# A nanobody against the helical face of a YgaB family protein

A glutamate projected from the helical surface of the target, a YgaB family protein from Ectobacillus, and met a tyrosine, a lysine and an isoleucine of the starting nanobody. The target sequence may represent one domain of the protein. All structures were computed, and changes in binding reflect how a structure prediction model rated each interface, with nothing measured.

Target: MNEFDRLVEAQLKTMDQLLDLQTTLERYQIAFRTGEDVAEKILDTKQQLQGIQELFEIQTKQIIESFERDQAVHT

Starting nanobody (VHH): QVQLVESGGGLVQAGGSLRLSCGASGTIDDIELYGWYRQASGKQRELVASILSGGSIGYADSVKGRFTISRDNAKNTVYLQMNSLKPEDTAVYYCKAIQLFGGKFFQYWGQGTQVTVSS

Backbone model:
Amino acid sequence: MNEFDRLVEAQLKTMDQLLDLQTTLERYQIAFRTGEDVAEKILDTKQQLQGIQELFEIQTKQIIESFERDQAVHT
Amino acid sequence: QVQLVESGGGLVQAGGSLRLSCGASGTIDDIELYGWYRQASGKQRELVASILSGGSIGYADSVKGRFTISRDNAKNTVYLQMNSLKPEDTAVYYCKAIQLFGGKFFQYWGQGTQVTVSS
């Protein structure tokens, strides 16, 4: 499996985790509006989202660079 | 819990070289990303170099060809070899890790190490 394929596979896993965290954040925000004591969980989930969003962005840049390297070889 | 400690900073003349080290300790399983960032006085912190758990490496355009990130898994240490240093590389350099542990994403920063490049 080449670098491009490994990066795309890793990013698909990262996307799944990002979507799960977004769903988790939405659930906590609803619970907060109904009076549940979840403010700390909201903060924690937002911090996790910031980290995974950065990972996703770095993966995206490296996927583009990997594709450009492959394209340069074939031209 | 992960602790990151940077070392190797200092004062160097333009055109010189430095090697930064970032030692990682604690529960260092499942690190997805190690990165080197820098922050010059009065500026935003910027990504300089990154290495993903799969081994893929990326650099900022401003350092490509001059800086090299590497990892020694036996020593749990990440390095930044900085060659052909310029005054504009002057900044505090930080090591960062992103970990997926126990189903949660954690972010860890080192304390930073000052790099000063004199003209």

Numbering ran sequentially along each chain, without an antibody scheme. The glutamate was target E54, and its binder partners were Y37, K96 and I98. Each mutant was built from the best design so far, the incumbent, and compared with it. All substitutions were in the binder.

## CDR3 and CDR2 along the helices

The first mutant, K104I + Q107S, altered CDR3, where K104 formed a salt bridge with target D44 and rested against Q48, while Q107 hydrogen-bonded to the backbone of target Q47 and touched G51. The pair was predicted to destabilize the complex and was discarded. The model could not place this mutant reliably. Isoleucine cannot form a salt bridge and serine has a shorter reach than glutamine, so either could have been responsible.

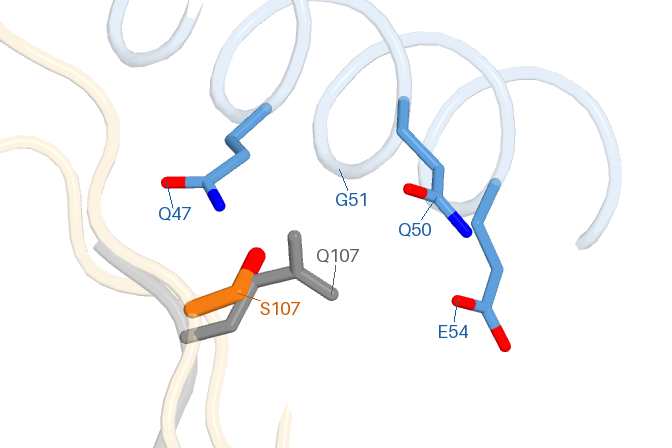
Q107S near target Q47, Q50, G51 and E54, with the old side chain in gray, the new one in orange and target residues in blue. Here and below, any dashes link polar atoms that lie close in one sampled model; the description keeps to bonds found in a majority of the models.

S56W replaced a CDR2 serine that hydrogen-bonded to target E3 and lay against L7. It was predicted to be harmful, and the serine stayed. No dependable binding geometry emerged, perhaps because a bulky indole could not occupy the space of a small hydroxyl group.

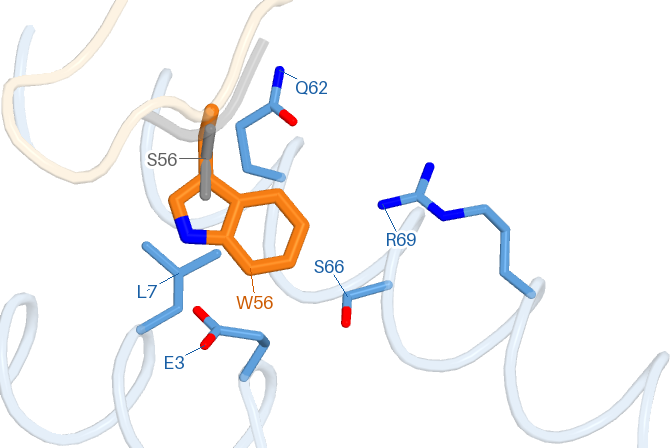
S56W beside target E3, L7 and Q62.

L52P changed a CDR2 leucine in contact with target Q59 and Q62. The prediction was deleterious, with the nanobody's position left uncertain, and L52 was retained. Proline offers less side-chain surface and restricts the backbone, which may have distorted the loop.

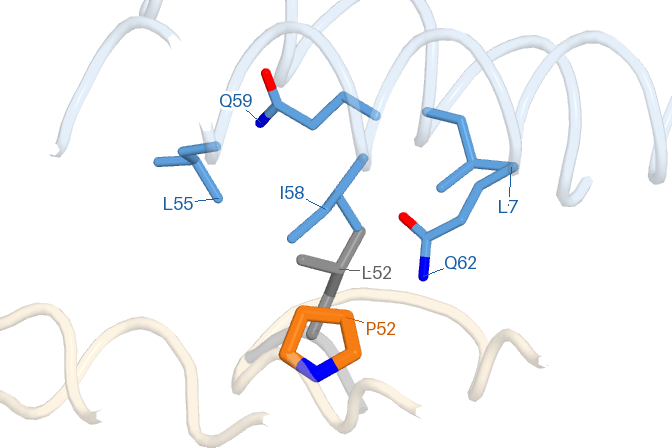
L52P with target L55, I58, Q59 and Q62.

K104R exchanged the lysine that met target D44 and Q48 for another basic residue. This was predicted to stabilize the complex, and the mutant became the incumbent. Arginine kept both the salt bridge and the contact with Q48. Its flat guanidinium group can offer a carboxylate paired hydrogen bonds, a plausible advantage, although no new partner appeared.

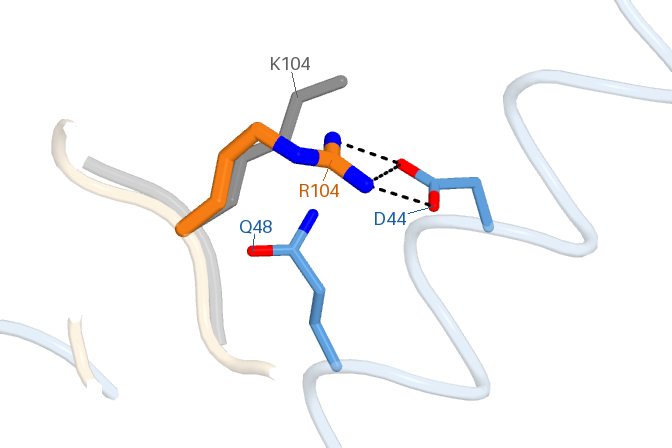
K104R facing target D44 and Q48.

## CDR1 and the surface around target E54

In CDR1, E32Q changed a glutamate that leaned on target L55. Predicted to be beneficial, it was carried forward. Glutamine touched the same leucine, so the contacts did not explain the gain. Removing a charge beside a nonpolar residue, on a generally acidic target, may have helped while preserving the side chain's shape.

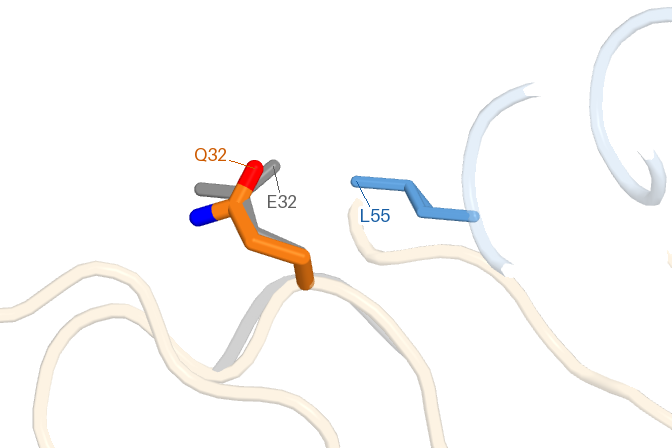
E32Q next to target L55.

K96T replaced the CDR3 lysine that formed a salt bridge with target E54. It was predicted to destabilize the complex severely and was rejected. The mutant had no trustworthy placement. Short, uncharged threonine could not replace the bridge, which suggested that E54 needed a positive partner here.

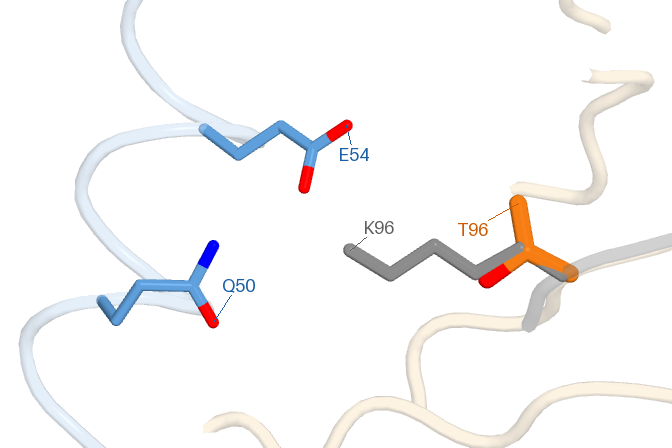
K96T laid onto the earlier design's pose, with target Q50 and E54.

Q32W put tryptophan in place of the glutamine adjoining target L55. The predicted effect was strongly deleterious, so Q32 remained. The model again failed to settle on a binding mode. A neighboring leucine might seem to invite a hydrophobic partner, but the rigid ring system was probably too large.

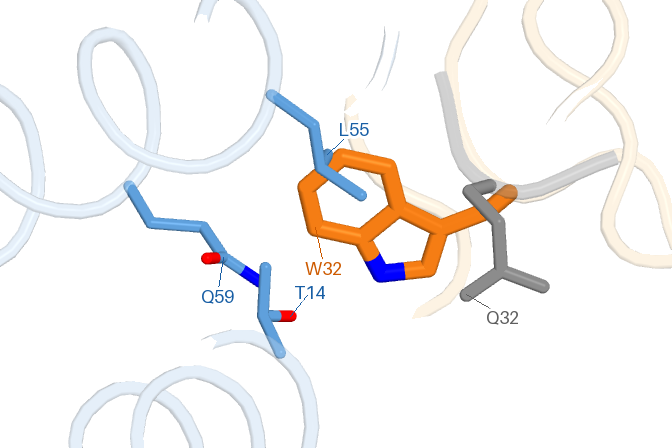
Q32W laid onto the earlier design's pose, with target T14, L55 and Q59.

L33I + S50A combined changes to CDR1 L33, which contacted target I58, and CDR2 S50, which hydrogen-bonded to target Q62. Together they were predicted to be very harmful, and neither was kept. No reliable arrangement was found. Isoleucine branches closer to the backbone than leucine, and alanine lacks the hydroxyl needed for the hydrogen bond, but their effects could not be separated.

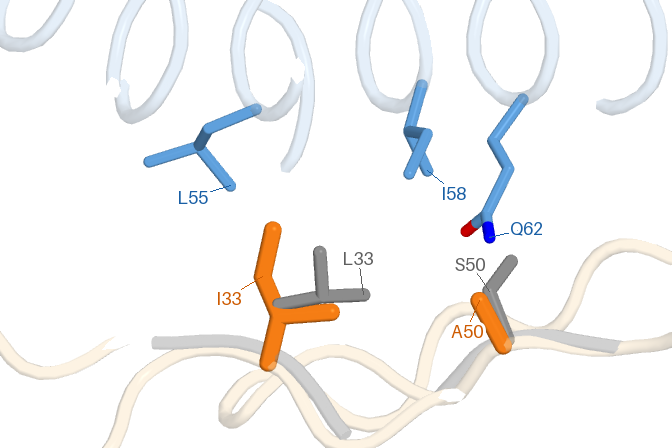
L33I + S50A laid onto the earlier design's pose, with target L55, I58 and Q62.

In Q32Y + I98H, the original residues touched target L55 and the G51/E54 patch, respectively. This mutant was predicted to destabilize the complex greatly and was dropped. Y32 still met L55, but H98 retained only E54, and binder L52 lost target Q59. Glycine leaves a shallow hollow on a helix that isoleucine may have filled better than histidine. The ring at position 32 was also suspect, given the tryptophan result.

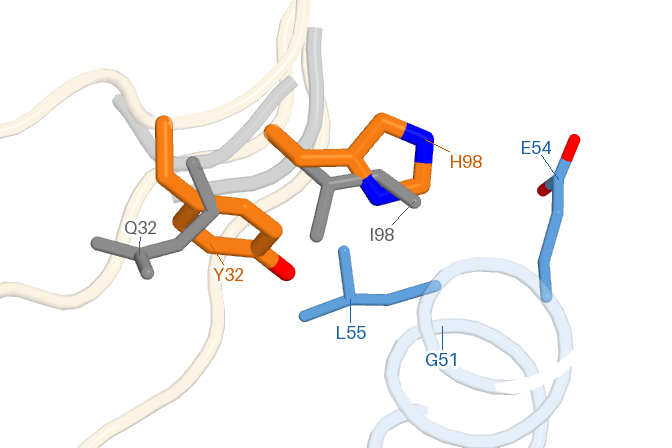
Q32Y + I98H with target G51, E54 and L55.

## The CDR3 aromatic and positions away from the contact surface

F105W enlarged a CDR3 residue nestled among target Q17, L21, Q48 and I52, with a backbone hydrogen bond to Q48. The substitution was predicted to be helpful and entered the incumbent. Tryptophan kept the backbone bond and the contacts with Q48 and I52, exchanged L21 for L55, and hydrogen-bonded to Q17. Its indole, a broad nonpolar face with one hydrogen-bond donor, apparently suited this mixed pocket. Binder K96 also settled against target E54. Binder L52 again lost target Q59, suggesting that this contact was dispensable.

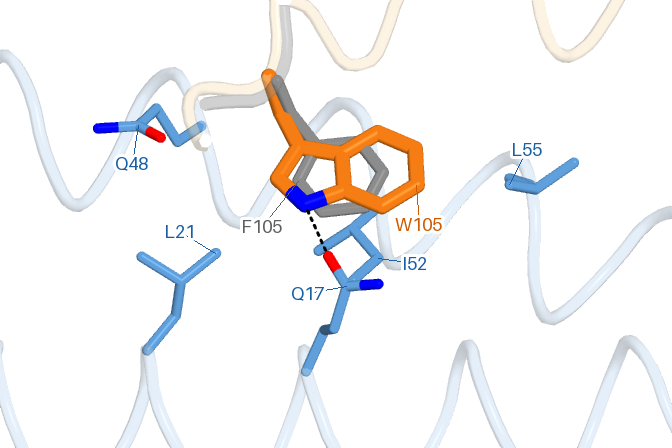
F105W among target Q17, L21, Q48, I52 and L55.

Y34T shortened a CDR1 residue that had no persistent contact with the target. It was predicted to be neutral and was not adopted. Threonine likewise stayed clear, and although binder L33 gained a contact with target L55, this brought no evident advantage.

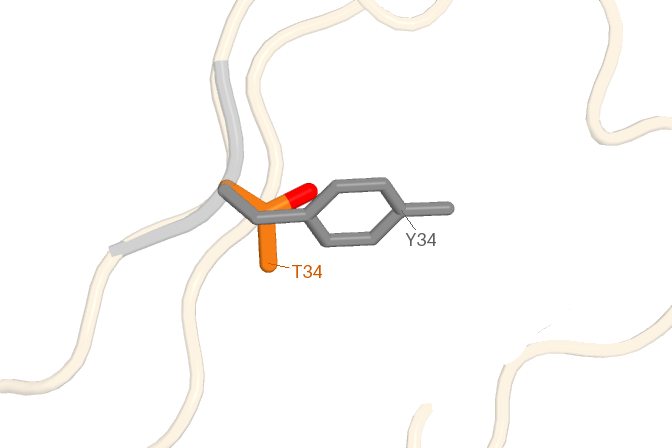
Y34T, with no target residue close enough to be drawn.

G102R + F106Y changed two CDR3 residues, neither of which regularly touched the target. The combination was predicted to stabilize the complex, and both substitutions were carried forward. Neither new side chain made a lasting contact, leaving the gain unexplained. A better-ordered loop or long-range attraction to the acidic target was possible, but neither substitution could be credited alone.

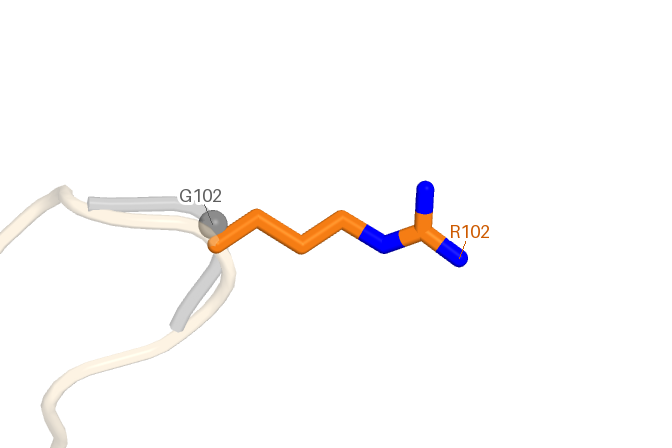
G102R, with no target residue near enough to appear.

F101N replaced another CDR3 residue without a steady target partner. The change was predicted to be harmless but offered no gain, so F101 stayed. Asparagine also remained unengaged, implying that the ring contributed little to the interface.

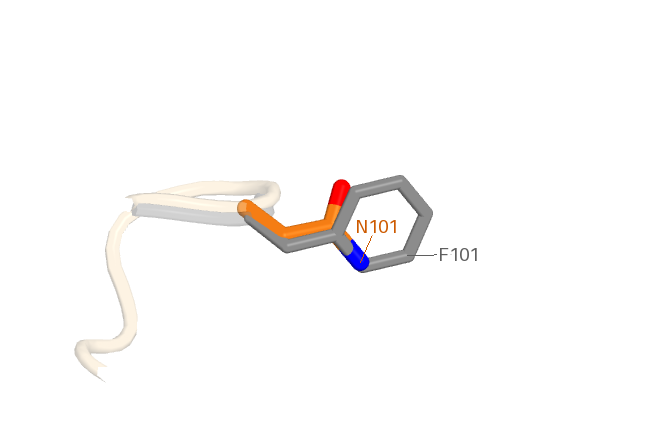
F101N, with no target residue within drawing range.

## The CDR2 edge and CDR3

Y34T + I57T paired the noncontacting CDR1 position with a CDR2 isoleucine that only grazed target Q62 and E65. The predicted effect was neutral, and the incumbent stood. T34 remained apart from the target and T57 stayed marginal. Binder L33 again reached target L55, while binder S56 lost a hydrogen bond to target Q62 that the incumbent had acquired. These shifts were either minor or offset one another.

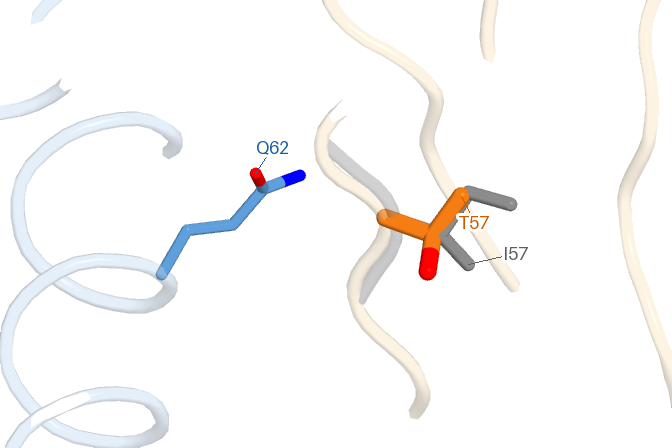
I57T from the double mutant, near target Q62.

I57T was then made alone, at the same fringe of target Q62 and E65. It was predicted to leave stability about unchanged and was set aside. Threonine brushed the same residues, suggesting that the interface was indifferent to which of these branched side chains was present.

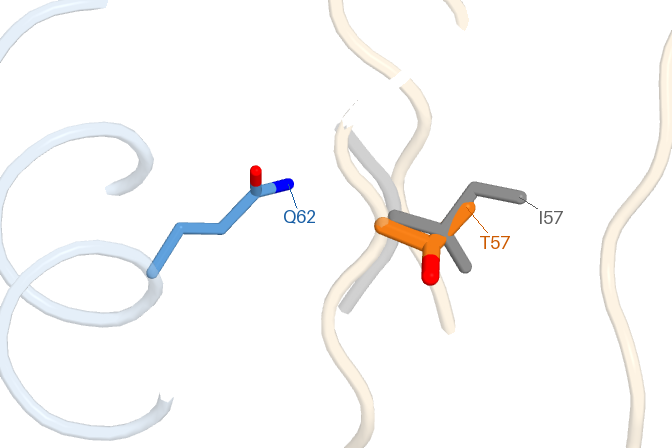
I57T alone, beside target Q62.

G58K added a side chain to a CDR2 glycine that scarcely reached target Q62 and E65. It was predicted to be deleterious, and the glycine was kept. Yet K58 contacted target K61, Q62 and E65 and formed a salt bridge with E65. Binder Q32, whose contact with target L55 had lapsed, regained it, and L33 reached L55 too. However, binder K96 lost its close packing against target E54. The lysine may have nudged the nanobody out of position or been repelled by target K61; added contacts did not ensure a better prediction.

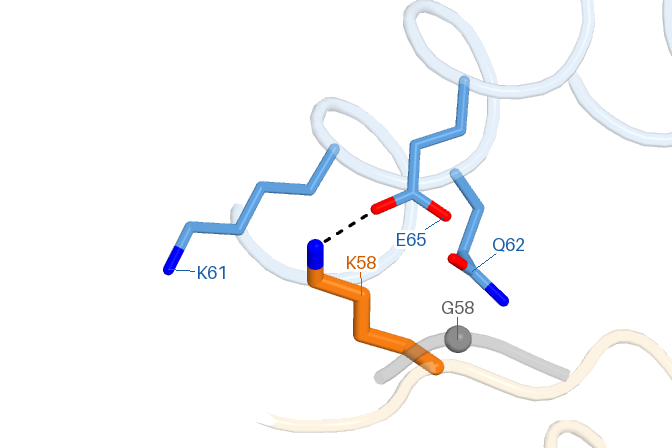
G58K among target K61, Q62 and E65.

F101L substituted leucine for the CDR3 phenylalanine that lacked a regular target contact. This was predicted to be neutral and was not retained. Leucine found no partner either, and, together with asparagine, indicated a position tolerant of different chemistries.

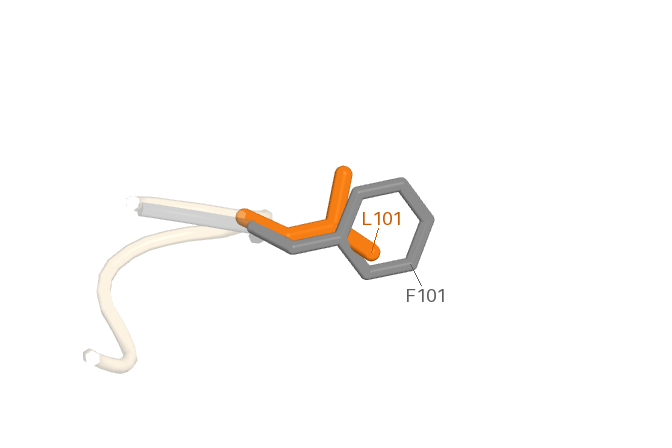
F101L, with no target residue close enough to be shown.

I98Q introduced an amide where CDR3 isoleucine lay against target G51 and E54. The model predicted it to be harmful, so I98 remained. Glutamine still touched G51 and hydrogen-bonded to its backbone and to E54. Elsewhere, binder S56 and W105 lost their hydrogen bonds to target Q62 and Q17, respectively, and binder K96 no longer nestled against E54. As the histidine mutant had hinted, nonpolar shape probably mattered more here than new polar bonds.

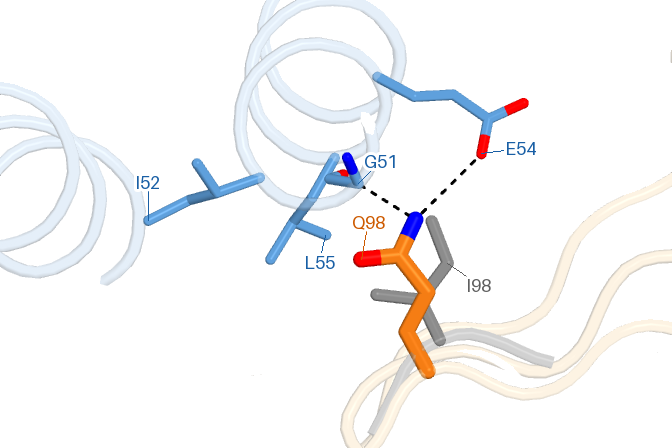
I98Q with target G51, I52, E54 and L55.

## The resulting design

The best design carried E32Q + G102R + K104R + F105W + F106Y. Its interface was modelled with confidence and was predicted to be far more favorable than that of the starting nanobody.

Final nanobody: QVQLVESGGGLVQAGGSLRLSCGASGTIDDIQLYGWYRQASGKQRELVASILSGGSIGYADSVKGRFTISRDNAKNTVYLQMNSLKPEDTAVYYCKAIQLFRGRWYQYWGQGTQVTVSS

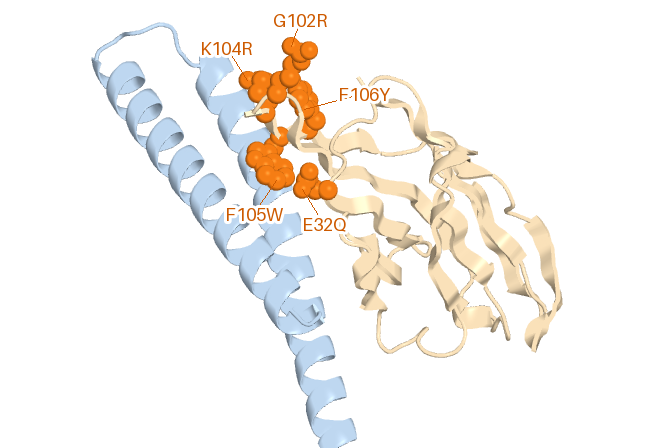
The final complex, with the target in pale blue, the binder in pale orange and side chains that differ from the start as orange spheres.

## What the target asked of a binder

Around target E54, the predictions favored a salt-bridging lysine at binder position 96 and a nonpolar isoleucine at 98, covering target G51. They preferred arginine to lysine at 104, opposite target D44, and tryptophan to phenylalanine at 105, among target Q17, Q48, I52 and L55. Near target L55, glutamine was the best residue tried at binder position 32. R102 and Y106 were favored as a pair, whereas positions 34, 57 and 101 tolerated the changes made.

The modelled interface also rested on small hydroxyl side chains at binder positions 50 and 56, bonding to target Q62 and, for S56, E3. Binder L52 lay against target Q62, L33 and L47 against I58, and Q107 bonded to the backbone of Q47. Of these, only positions 52 and 56 were changed in isolation. The framework bonds from binder Y37 to target E54 and from K64 to E65 persisted but were never tested.

The predictions argued against tryptophan at binder positions 32 and 56, proline at 52, lysine at 58, threonine at 96 and glutamine at 98. Overall, they favored keeping positive partners for target D44 and E54 and refining existing contacts with chemically similar side chains.